# A helical minibinder against an ML domain-containing protein

A phenylalanine, set in a loop between two prolines and flanked by an arginine and a tyrosine, was the most distinctive residue of this site. The target was an ML domain-containing protein from Nephilidae spiders, and the binder was a 63-residue miniprotein with two helices. Every structure and outcome here came from computational prediction, with no laboratory measurement behind it.

Target sequence: MYFTLVLLAFLFGGVRSSEVHQVHYLSCNEGPDTVTGVAISPCEPVDIEGFSSCIFRRGNRIRVQATVFAPFSASALDTEAITFAGREEFPLPFSGSNPCVENMMPACPMRAGLYYIFTYYIDVPRFYPSGRTTIKFTVRRARNKEKIVGCVKLHVMVR

Starting binder: MLEDLTPEERRLLLRAIRFFYRNYLKEDGPGDAEFLEEFYEYMERYIEHAARYFRRRREREER

The predicted pose of the binder on its target:
Amino acid sequence: MYFTLVLLAFLFGGVRSSEVHQVHYLSCNEGPDTVTGVAISPCEPVDIEGFSSCIFRRGNRIRVQATVFAPFSASALDTEAITFAGREEFPLPFSGSNPCVENMMPACPMRAGLYYIFTYYIDVPRFYPSGRTTIKFTVRRARNKEKIVGCVKLHVMVR
Amino acid sequence: MLEDLTPEERRLLLRAIRFFYRNYLKEDGPGDAEFLEEFYEYMERYIEHAARYFRRRREREER
């Protein structure tokens, strides 16, 4: 009994602590409340003002995945990401230029009432400014009657 | 593409570049050719991304 429990903890503990972490995410106070979870890998867990967050190590590539409930149908999407420095918004580069092809599963067309996984990679170069910051991801329907599909803010610590 | 930025957009971009460059210098970057190339490559990607972001934001705000 005891030996078996120790073996299971060892096997699952290593995978969970080193690869994927569900994080606290905040509302953007705009658009529908469609984001149902955010996972980050790799994640060194840290508490930022009571929020379960991640340390982003400089020199790493970070995978951010969000689960989104589609509030409406769309054949074209656009993603924006920013970081905050005080009140100013700065662009945050991420992988992929066309979410429909590169960042979401299932791919477009997005169908109302289904769940989609959006995946983005962020490079954190060795010269990236250290400290606490907030990242905002926004996905919008493009071309035909632009509307927010989902929006989330994440507190992170860069080290 | 950079010619299309407003004065305010250019100011924000330059502030970001200066912020990255200051941190690059703190990491002993000037003496390492590979690190310099990393900085140069990232800044090129950043500038291209930022220009597209600013244009899209401006276009959305004008509607």
């Amino acid at each position: 009994m005891y030996f078996t429990l120790v073996l299971l903890a060892f096997l699952f503990g290593g995978v969970r602590s080193s690869e994927v972490h569900q994080v606290h995410y905040l509302s953007c106070n705009e658009g529908p409340d469609t984001v149902t979870g955010v996972a980050i890998s790799p994640c060194e867990p840290v508490d930022i003002e009571g929020f379960s967050s991640c340390i982003f190590r400089r020199g790493n590539r970070i995978r951010v995945q969000a689960t989104v409930f589609a509030p409406f149908s769309a054949s074209a999407l656009d993603t924006e990401a920013i970081t905050f420095a005080g009140r100013e918004e700065f662009p945050l580069p991420f992988s992929g230029s066309n979410p429909c092809v590169e960042n979401m599963m299932p791919a477009c067309p997005m169908r109302a009432g289904l769940y989609y996984i959006f995946t983005y990679y962020i490079d954190v170069p060795r010269f990236y400014p250290s400290g606490r910051t907030t990242i905002k991801f926004t996905v919008r329907r493009a071309r035909n009657k632009e509307k927010i599909v989902g929006c989330v803010k994440l507190h992170v610590m860069v080290r | 593409m950079l010619e299309d930025l407003t004065p305010e957009e250019r100011r924000l971009l330059l502030r970001a570049i200066r912020f990255f460059y200051r941190n690059y210098l703190k990491e002993d970057g000037p003496g390492d050719a590979e690190f310099l190339e990393e900085f140069y490559e990232y800044m090129e990607r950043y500038i291209e991304h930022a220009a597209r972001y600013f244009r899209r934001r401006r276009e959305r705000e004008e509607r």

That phenylalanine was the target's F127. Both binder helices met its loop, and helix 2 continued across the target's P91 and P93 toward the acidic D78 and E80. Each design was made from the baseline, the best binder so far, and compared with it. All swaps were in the binder.

## The F127 loop and its surroundings

The first design was F20→E/F35→D/F39→I. All three phenylalanines had touched the target's F127, with F20 also reaching Y128 and P129, and F35 reaching R126. As a variant of the baseline, it was predicted to be a weaker binder. I39 still met F127, but E20 kept only Y128 and D35 made no lasting contact. Carboxylates are poor partners for an exposed phenyl ring, though no single swap could be blamed from this design.

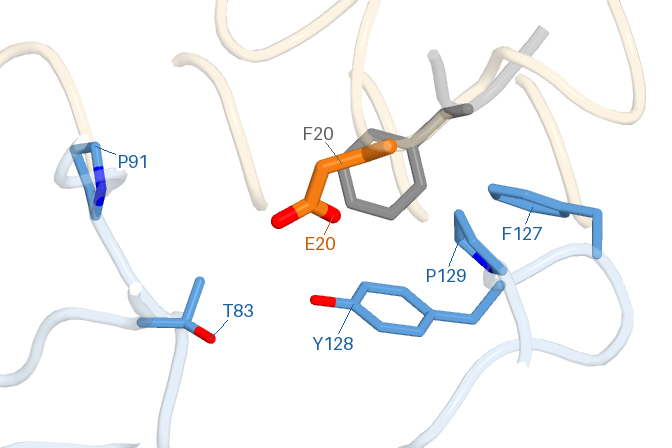
F20→E beside target F127, Y128 and P129, with the old side chain gray, the new one orange and the target blue. The close-ups each come from a single predicted structure, whose polar contacts are dashed; only those that persist from model to model count as bonds in the text.

In L12→N/Y42→G/F54→K, the binder's L12 had only grazed the target's F90, Y42 had rested on P125 and F127, and F54 on P91. Carrying these swaps, the binder was expected to be far weaker than the baseline. It could not be placed reliably on the target. Removing two aromatic rings at once plausibly cost too much nonpolar contact.

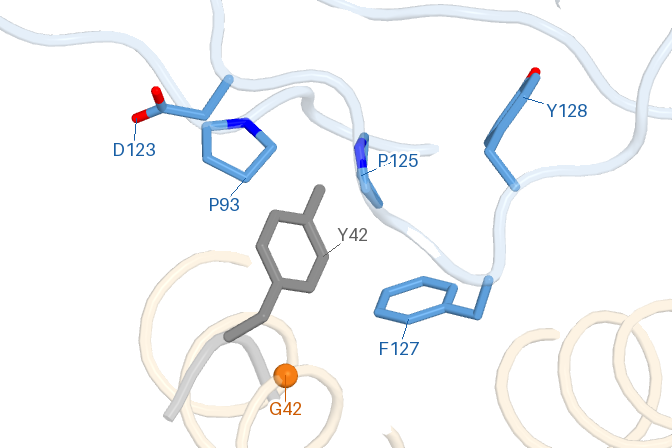
Y42→G with target P93, P125, F127 and Y128.

Y42→L changed only the tyrosine lying against the target's P125 and F127. Of the two, the baseline and this variant, the better predicted binder was the baseline, by a wide margin. L42 touched F127 but missed P125, and the binder's F35 and E38 lost their packing on F127. Being hydrophobic was apparently not enough: the position seemed to need the reach and flat face of a ring.

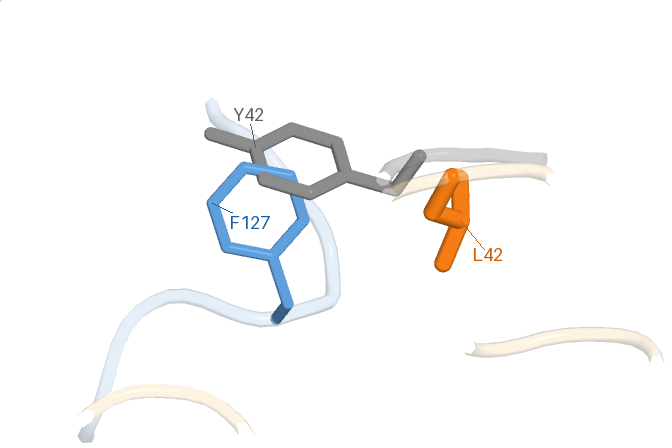
Y42→L with target F127, the old binder laid onto the new pose.

Next came F20→K/E27→V/R60→M. The binder's F20 had covered the target's F127 to P129, while E27 and R60 had formed salt bridges with its R58 and E80, respectively. This variant was modelled as a much weaker binder, and no trustworthy pose emerged. It both removed charge pairs and put a charge against a nonpolar patch, and either could have contributed.

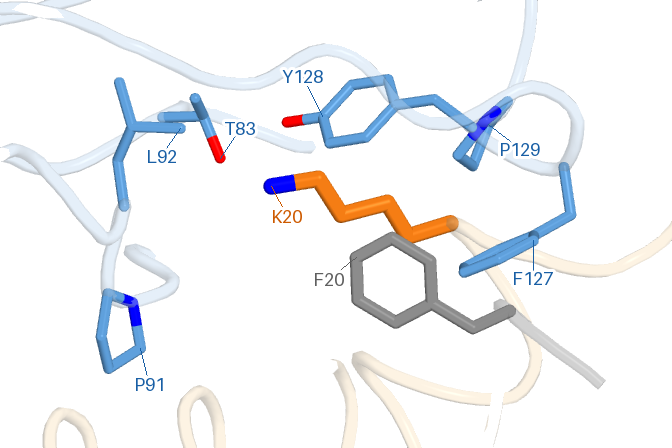
F20→K near target F127, Y128 and P129, the variant laid onto the earlier design's pose.

## Helix 1, from F90 to P129

A16→G removed a methyl group that had sat against the target's F90. With this swap, the binder was predicted to be stronger, and it became the baseline. G16 hardly met F90, while the binder's E38 gained packing on P125 and R126 and a hydrogen bond to the R126 backbone. Binder R15 lost its salt bridge to E88, and Y46 its hydrogen bond to the P91 backbone. Glycine usually destabilizes a helix, so the gain may have come from room for the binder to settle differently.

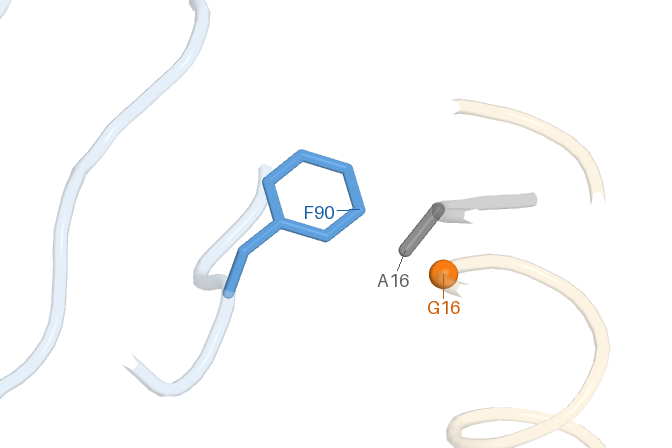
A16→G beside target F90.

Y24→I replaced another ring that touched the target's F127. Between baseline and variant, the prediction favored the baseline. I24 still reached F127, but binder E27 no longer did, and E38 lost P125 and its hydrogen bond to the R126 backbone. A shorter, branched side chain probably supported this arrangement less well.

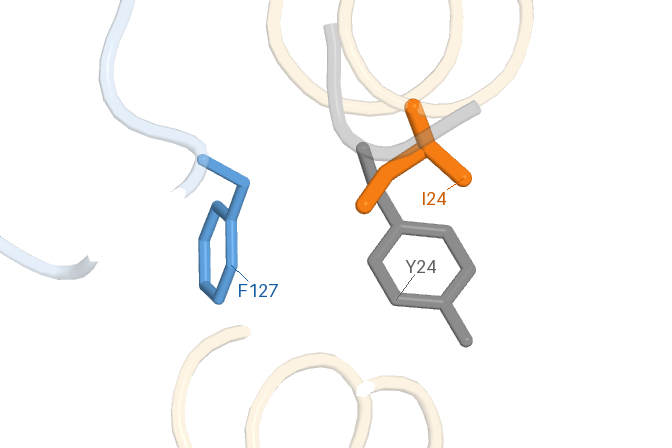
Y24→I beside target F127.

In G16→N/F19→E/E27→D, the binder's G16 had been barely in reach of the target's F90, F19 had lain on F90 and P129, and E27 had paired with R58 and touched F127. The variant was computed to be a weaker binder than the baseline. N16 met F90, E19 kept only P129, and D27 merely brushed R126. Lost aromatic cover, a lost salt bridge and renewed bulk at position 16 were all possible causes.

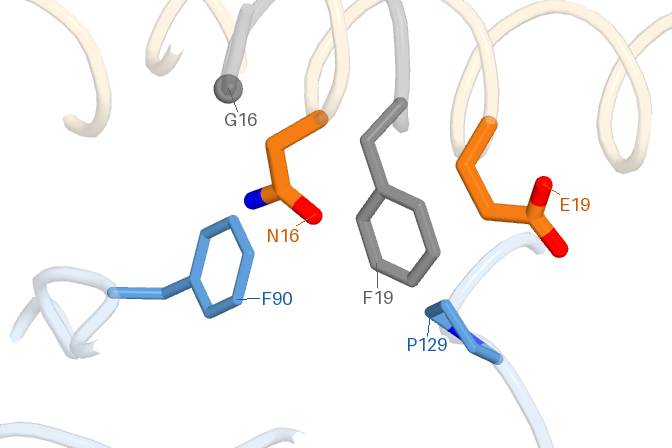
F19→E and G16→N with target F90 and P129.

F20→L trimmed the ring that spanned the target's F127, Y128 and P129. Carrying it, the binder was expected to be no different from the baseline, and the swap was set aside. L20 touched only Y128, while binder R15 regained its salt bridge to E88. A smaller nonpolar side chain seemed sufficient here.

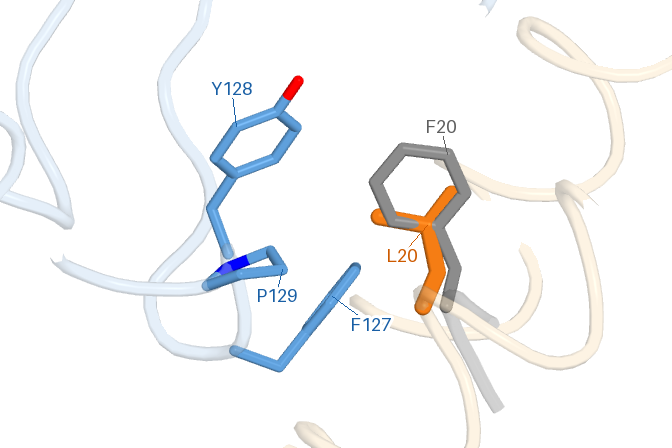
F20→L with target F127, Y128 and P129.

The same swap returned in F20→L/N23→A/Y53→F. Alongside F20's loop contacts, the binder's N23 had touched the target's P129, and Y53 had lain on E80, I82 and P91 while hydrogen bonding to E89. Of the two, the better predicted binder was the variant, and all three swaps entered the baseline. L20 met Y128, A23 kept P129, and F53 kept its packing without the hydrogen bond. Since F20→L alone had been neutral, the gain probably involved the other swaps. Alanine favors a helix, and both swaps removed polar groups beside nonpolar surface, but their shares remained unknown.

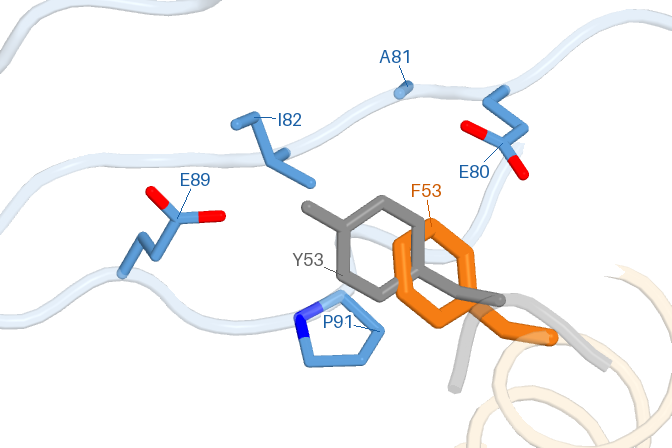
Y53→F with target E80, I82, E89 and P91.

## The proline surface and its polar edges

In F19→M/Y42→W/Y46→Q, the binder's F19 had covered the target's A85, F90 and P129, Y42 had spanned P93, P125 and F127, and Y46 had rested on P91 and P93. This variant was predicted to be a far weaker binder. Each new residue let go of a proline: M19 lost P129, W42 lost P93 and Q46 lost P91. Proline rings stack well against aromatic faces, so the original rings probably fitted better, though the swaps could not be judged separately.

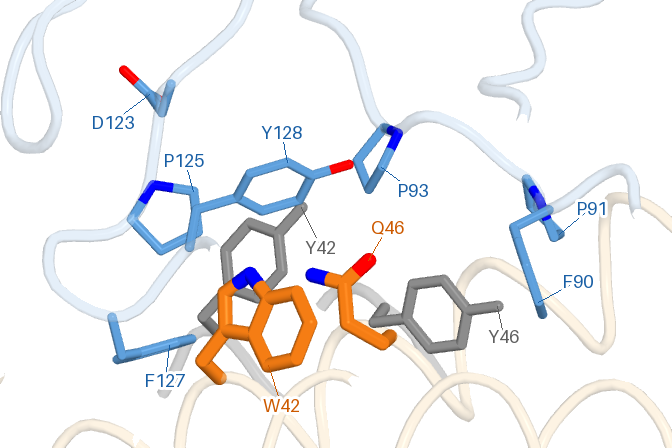
Y42→W and Y46→Q with target P91, P93, P125 and F127.

Y46→R changed only the tyrosine bridging the target's P91 and P93. With arginine there, the binder was modelled as much weaker than the baseline. R46 kept P93 and hydrogen bonded to the P91 backbone, but no longer packed against P91. The polar bond apparently could not replace a ring lying across both prolines.

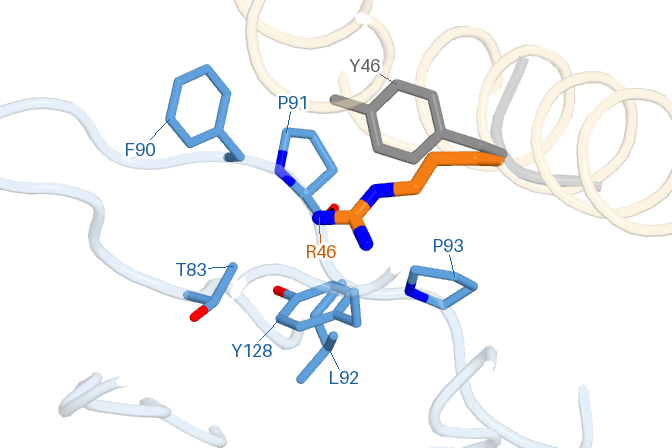
Y46→R with target F90, P91, L92 and P93.

E34→S altered a binder residue at the fringe of the target's R126. Neither baseline nor variant was the better predicted binder, so the baseline stayed. S34 formed hydrogen bonds with R126, but such bonds at an exposed edge compete with water and may have added little.

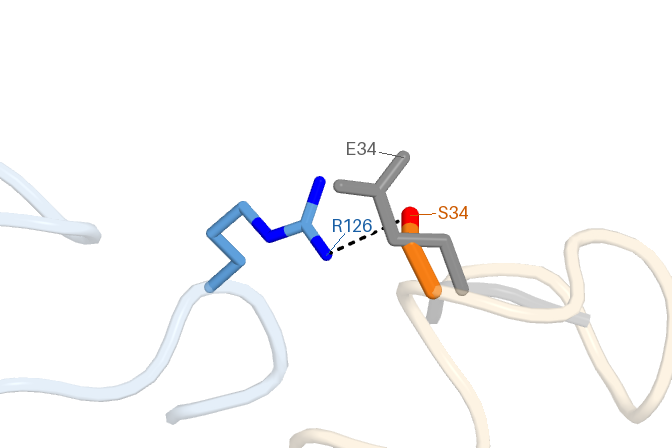
E34→S beside target R126.

In R15→E/F19→G/R60→K, the binder's R15 had lain against the target's E88 and F90, and F19 against A85, F90 and P129. R60 had paired with E80 and touched R140 and E146. The variant was computed to be a far weaker binder. E15 put a negative charge near E88, G19 had no stable contact, and K60 only grazed E146. Binder H49 also lost L92, and F54 lost P91. Repulsion, a missing ring and a broken salt bridge could each have played a part.

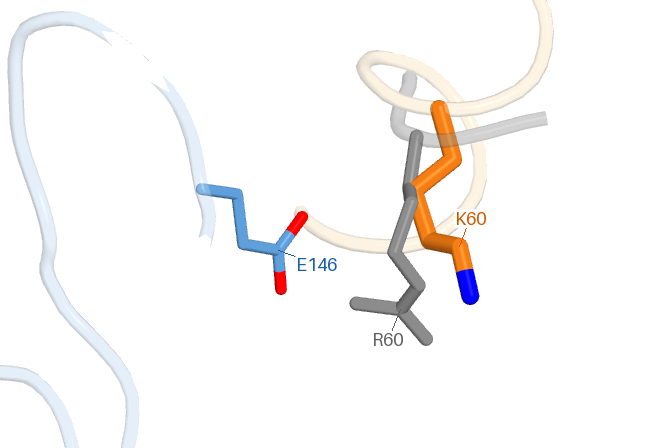
R60→K with target E146, the old binder laid onto the new pose.

## Along helix 2, from F127 to E146

F39→I, earlier part of a triple swap, now replaced this partner of the target's F127 by itself. Carrying it, the binder was expected to be weaker than the baseline. I39 still touched F127, so the contacts alone did not explain the drop. A branched side chain may have matched the ring less closely.

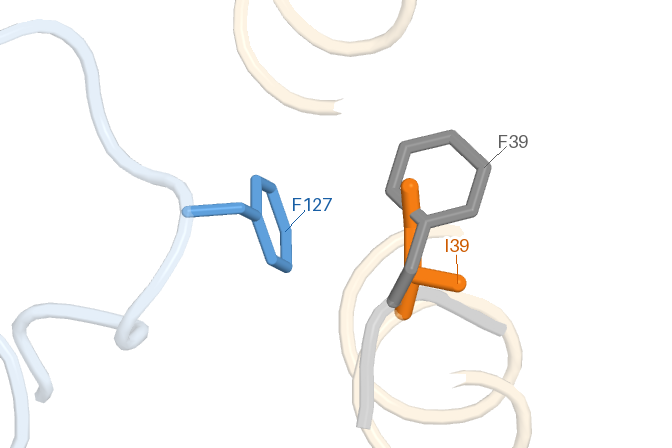
F39→I beside target F127.

In F35→Y/F39→Y/R63→L, both binder rings had met the target's F127, F35 had also met R126, and R63 had paired with E146. The prediction preferred neither variant nor baseline, and the swaps were not kept. Both tyrosines preserved the ring contacts, while L63 made no lasting contact. Added hydroxyls seemed tolerable as long as the rings remained.

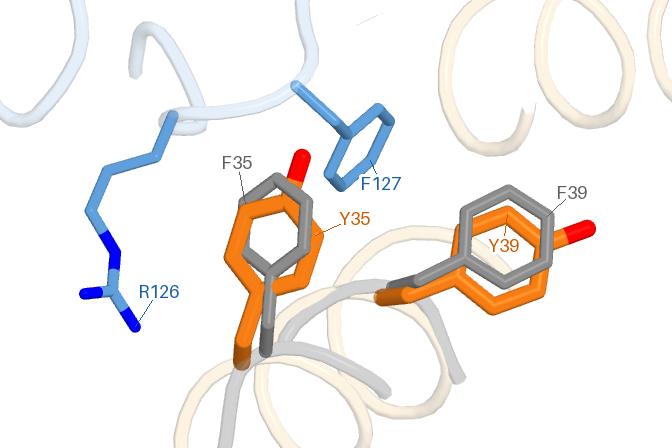
F35→Y and F39→Y with target R126 and F127.

F54→Y added a hydroxyl to a binder ring resting on the target's P91. This variant was predicted to be an equally effective binder, leaving the baseline unchanged. Y54 still lay on P91, suggesting that either ring could supply the contact.

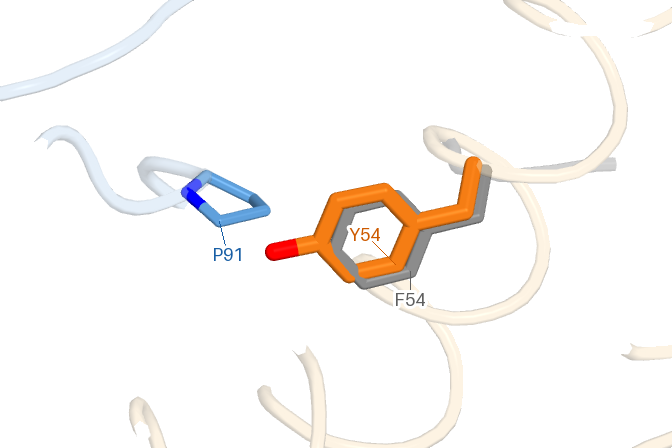
F54→Y beside target P91.

Y46→N put a short amide in place of the ring over the target's P91 and P93. With this swap, the binder was modelled as far weaker than the baseline. N46 retained only P93. Glutamine, arginine and asparagine had all lost the packing on P91, which pointed to a need for a broad ring here.

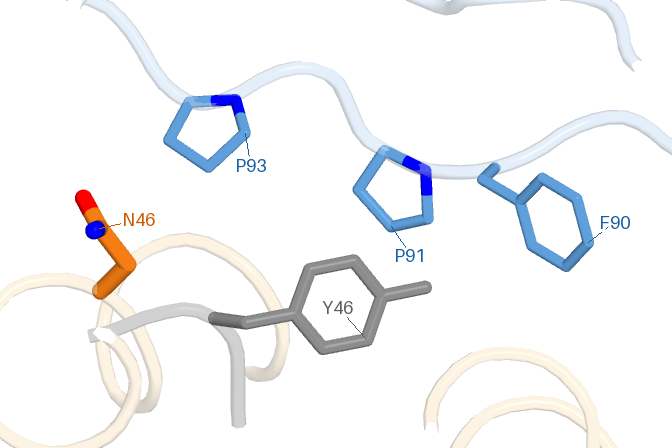
Y46→N with target F90, P91 and P93.

R63→Q neutralized the binder side chain paired with the target's E146. Of baseline and variant, neither was the better predicted binder, so the swap was not adopted. Q63 scarcely reached E146. A salt bridge at a mobile, exposed chain end was probably worth little.

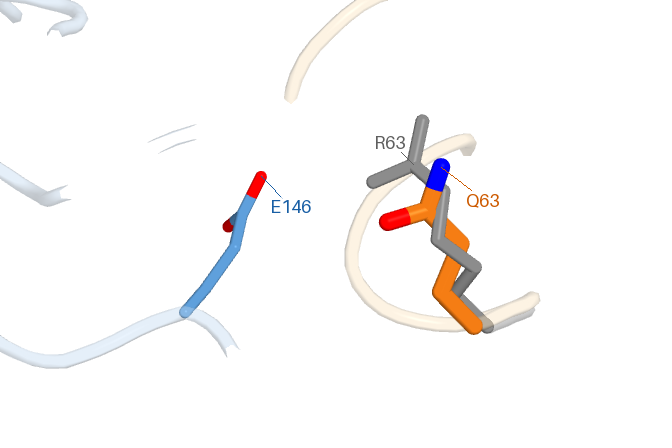
R63→Q beside target E146.

## What the target asked of a binder

The best design carried A16→G/F20→L/N23→A/Y53→F. It was predicted to bind better than the starting binder, with a confidently modelled interface.

Final binder: MLEDLTPEERRLLLRGIRFLYRAYLKEDGPGDAEFLEEFYEYMERYIEHAARFFRRRREREER

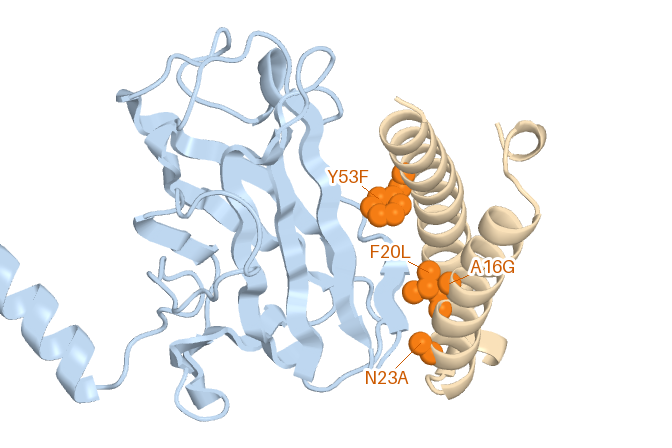
The final complex, with the target pale blue, the binder pale orange and side chains that differ from the start as orange spheres.

The predictions favored aromatic rings against the target's F127 and nearby prolines. Binder Y42, spanning P93, P125 and F127, and Y46, across P91 and P93, were the most sensitive positions tested singly. Rings also did better than isoleucine at binder positions 24 and 39. Phenylalanine and tyrosine both appeared acceptable at 35, 39 and 54, and leucine sufficed at 20. Glycine was favored at 16, as were A23 and F53 in combination with L20.

Around this core, the best design kept binder F19 over F90 and P129, H49 against L92 to F94, and complementary charges: E27 with the target's R58, E38 with R126, and R56, R57 and R60 with D78 or E80. None of these was tested alone. The outlying polar contacts at binder positions 34 and 63 made little predicted difference. Above all, the predictions argued against trading the central rings for aliphatic, polar or charged side chains, even when the replacement offered a new hydrogen bond.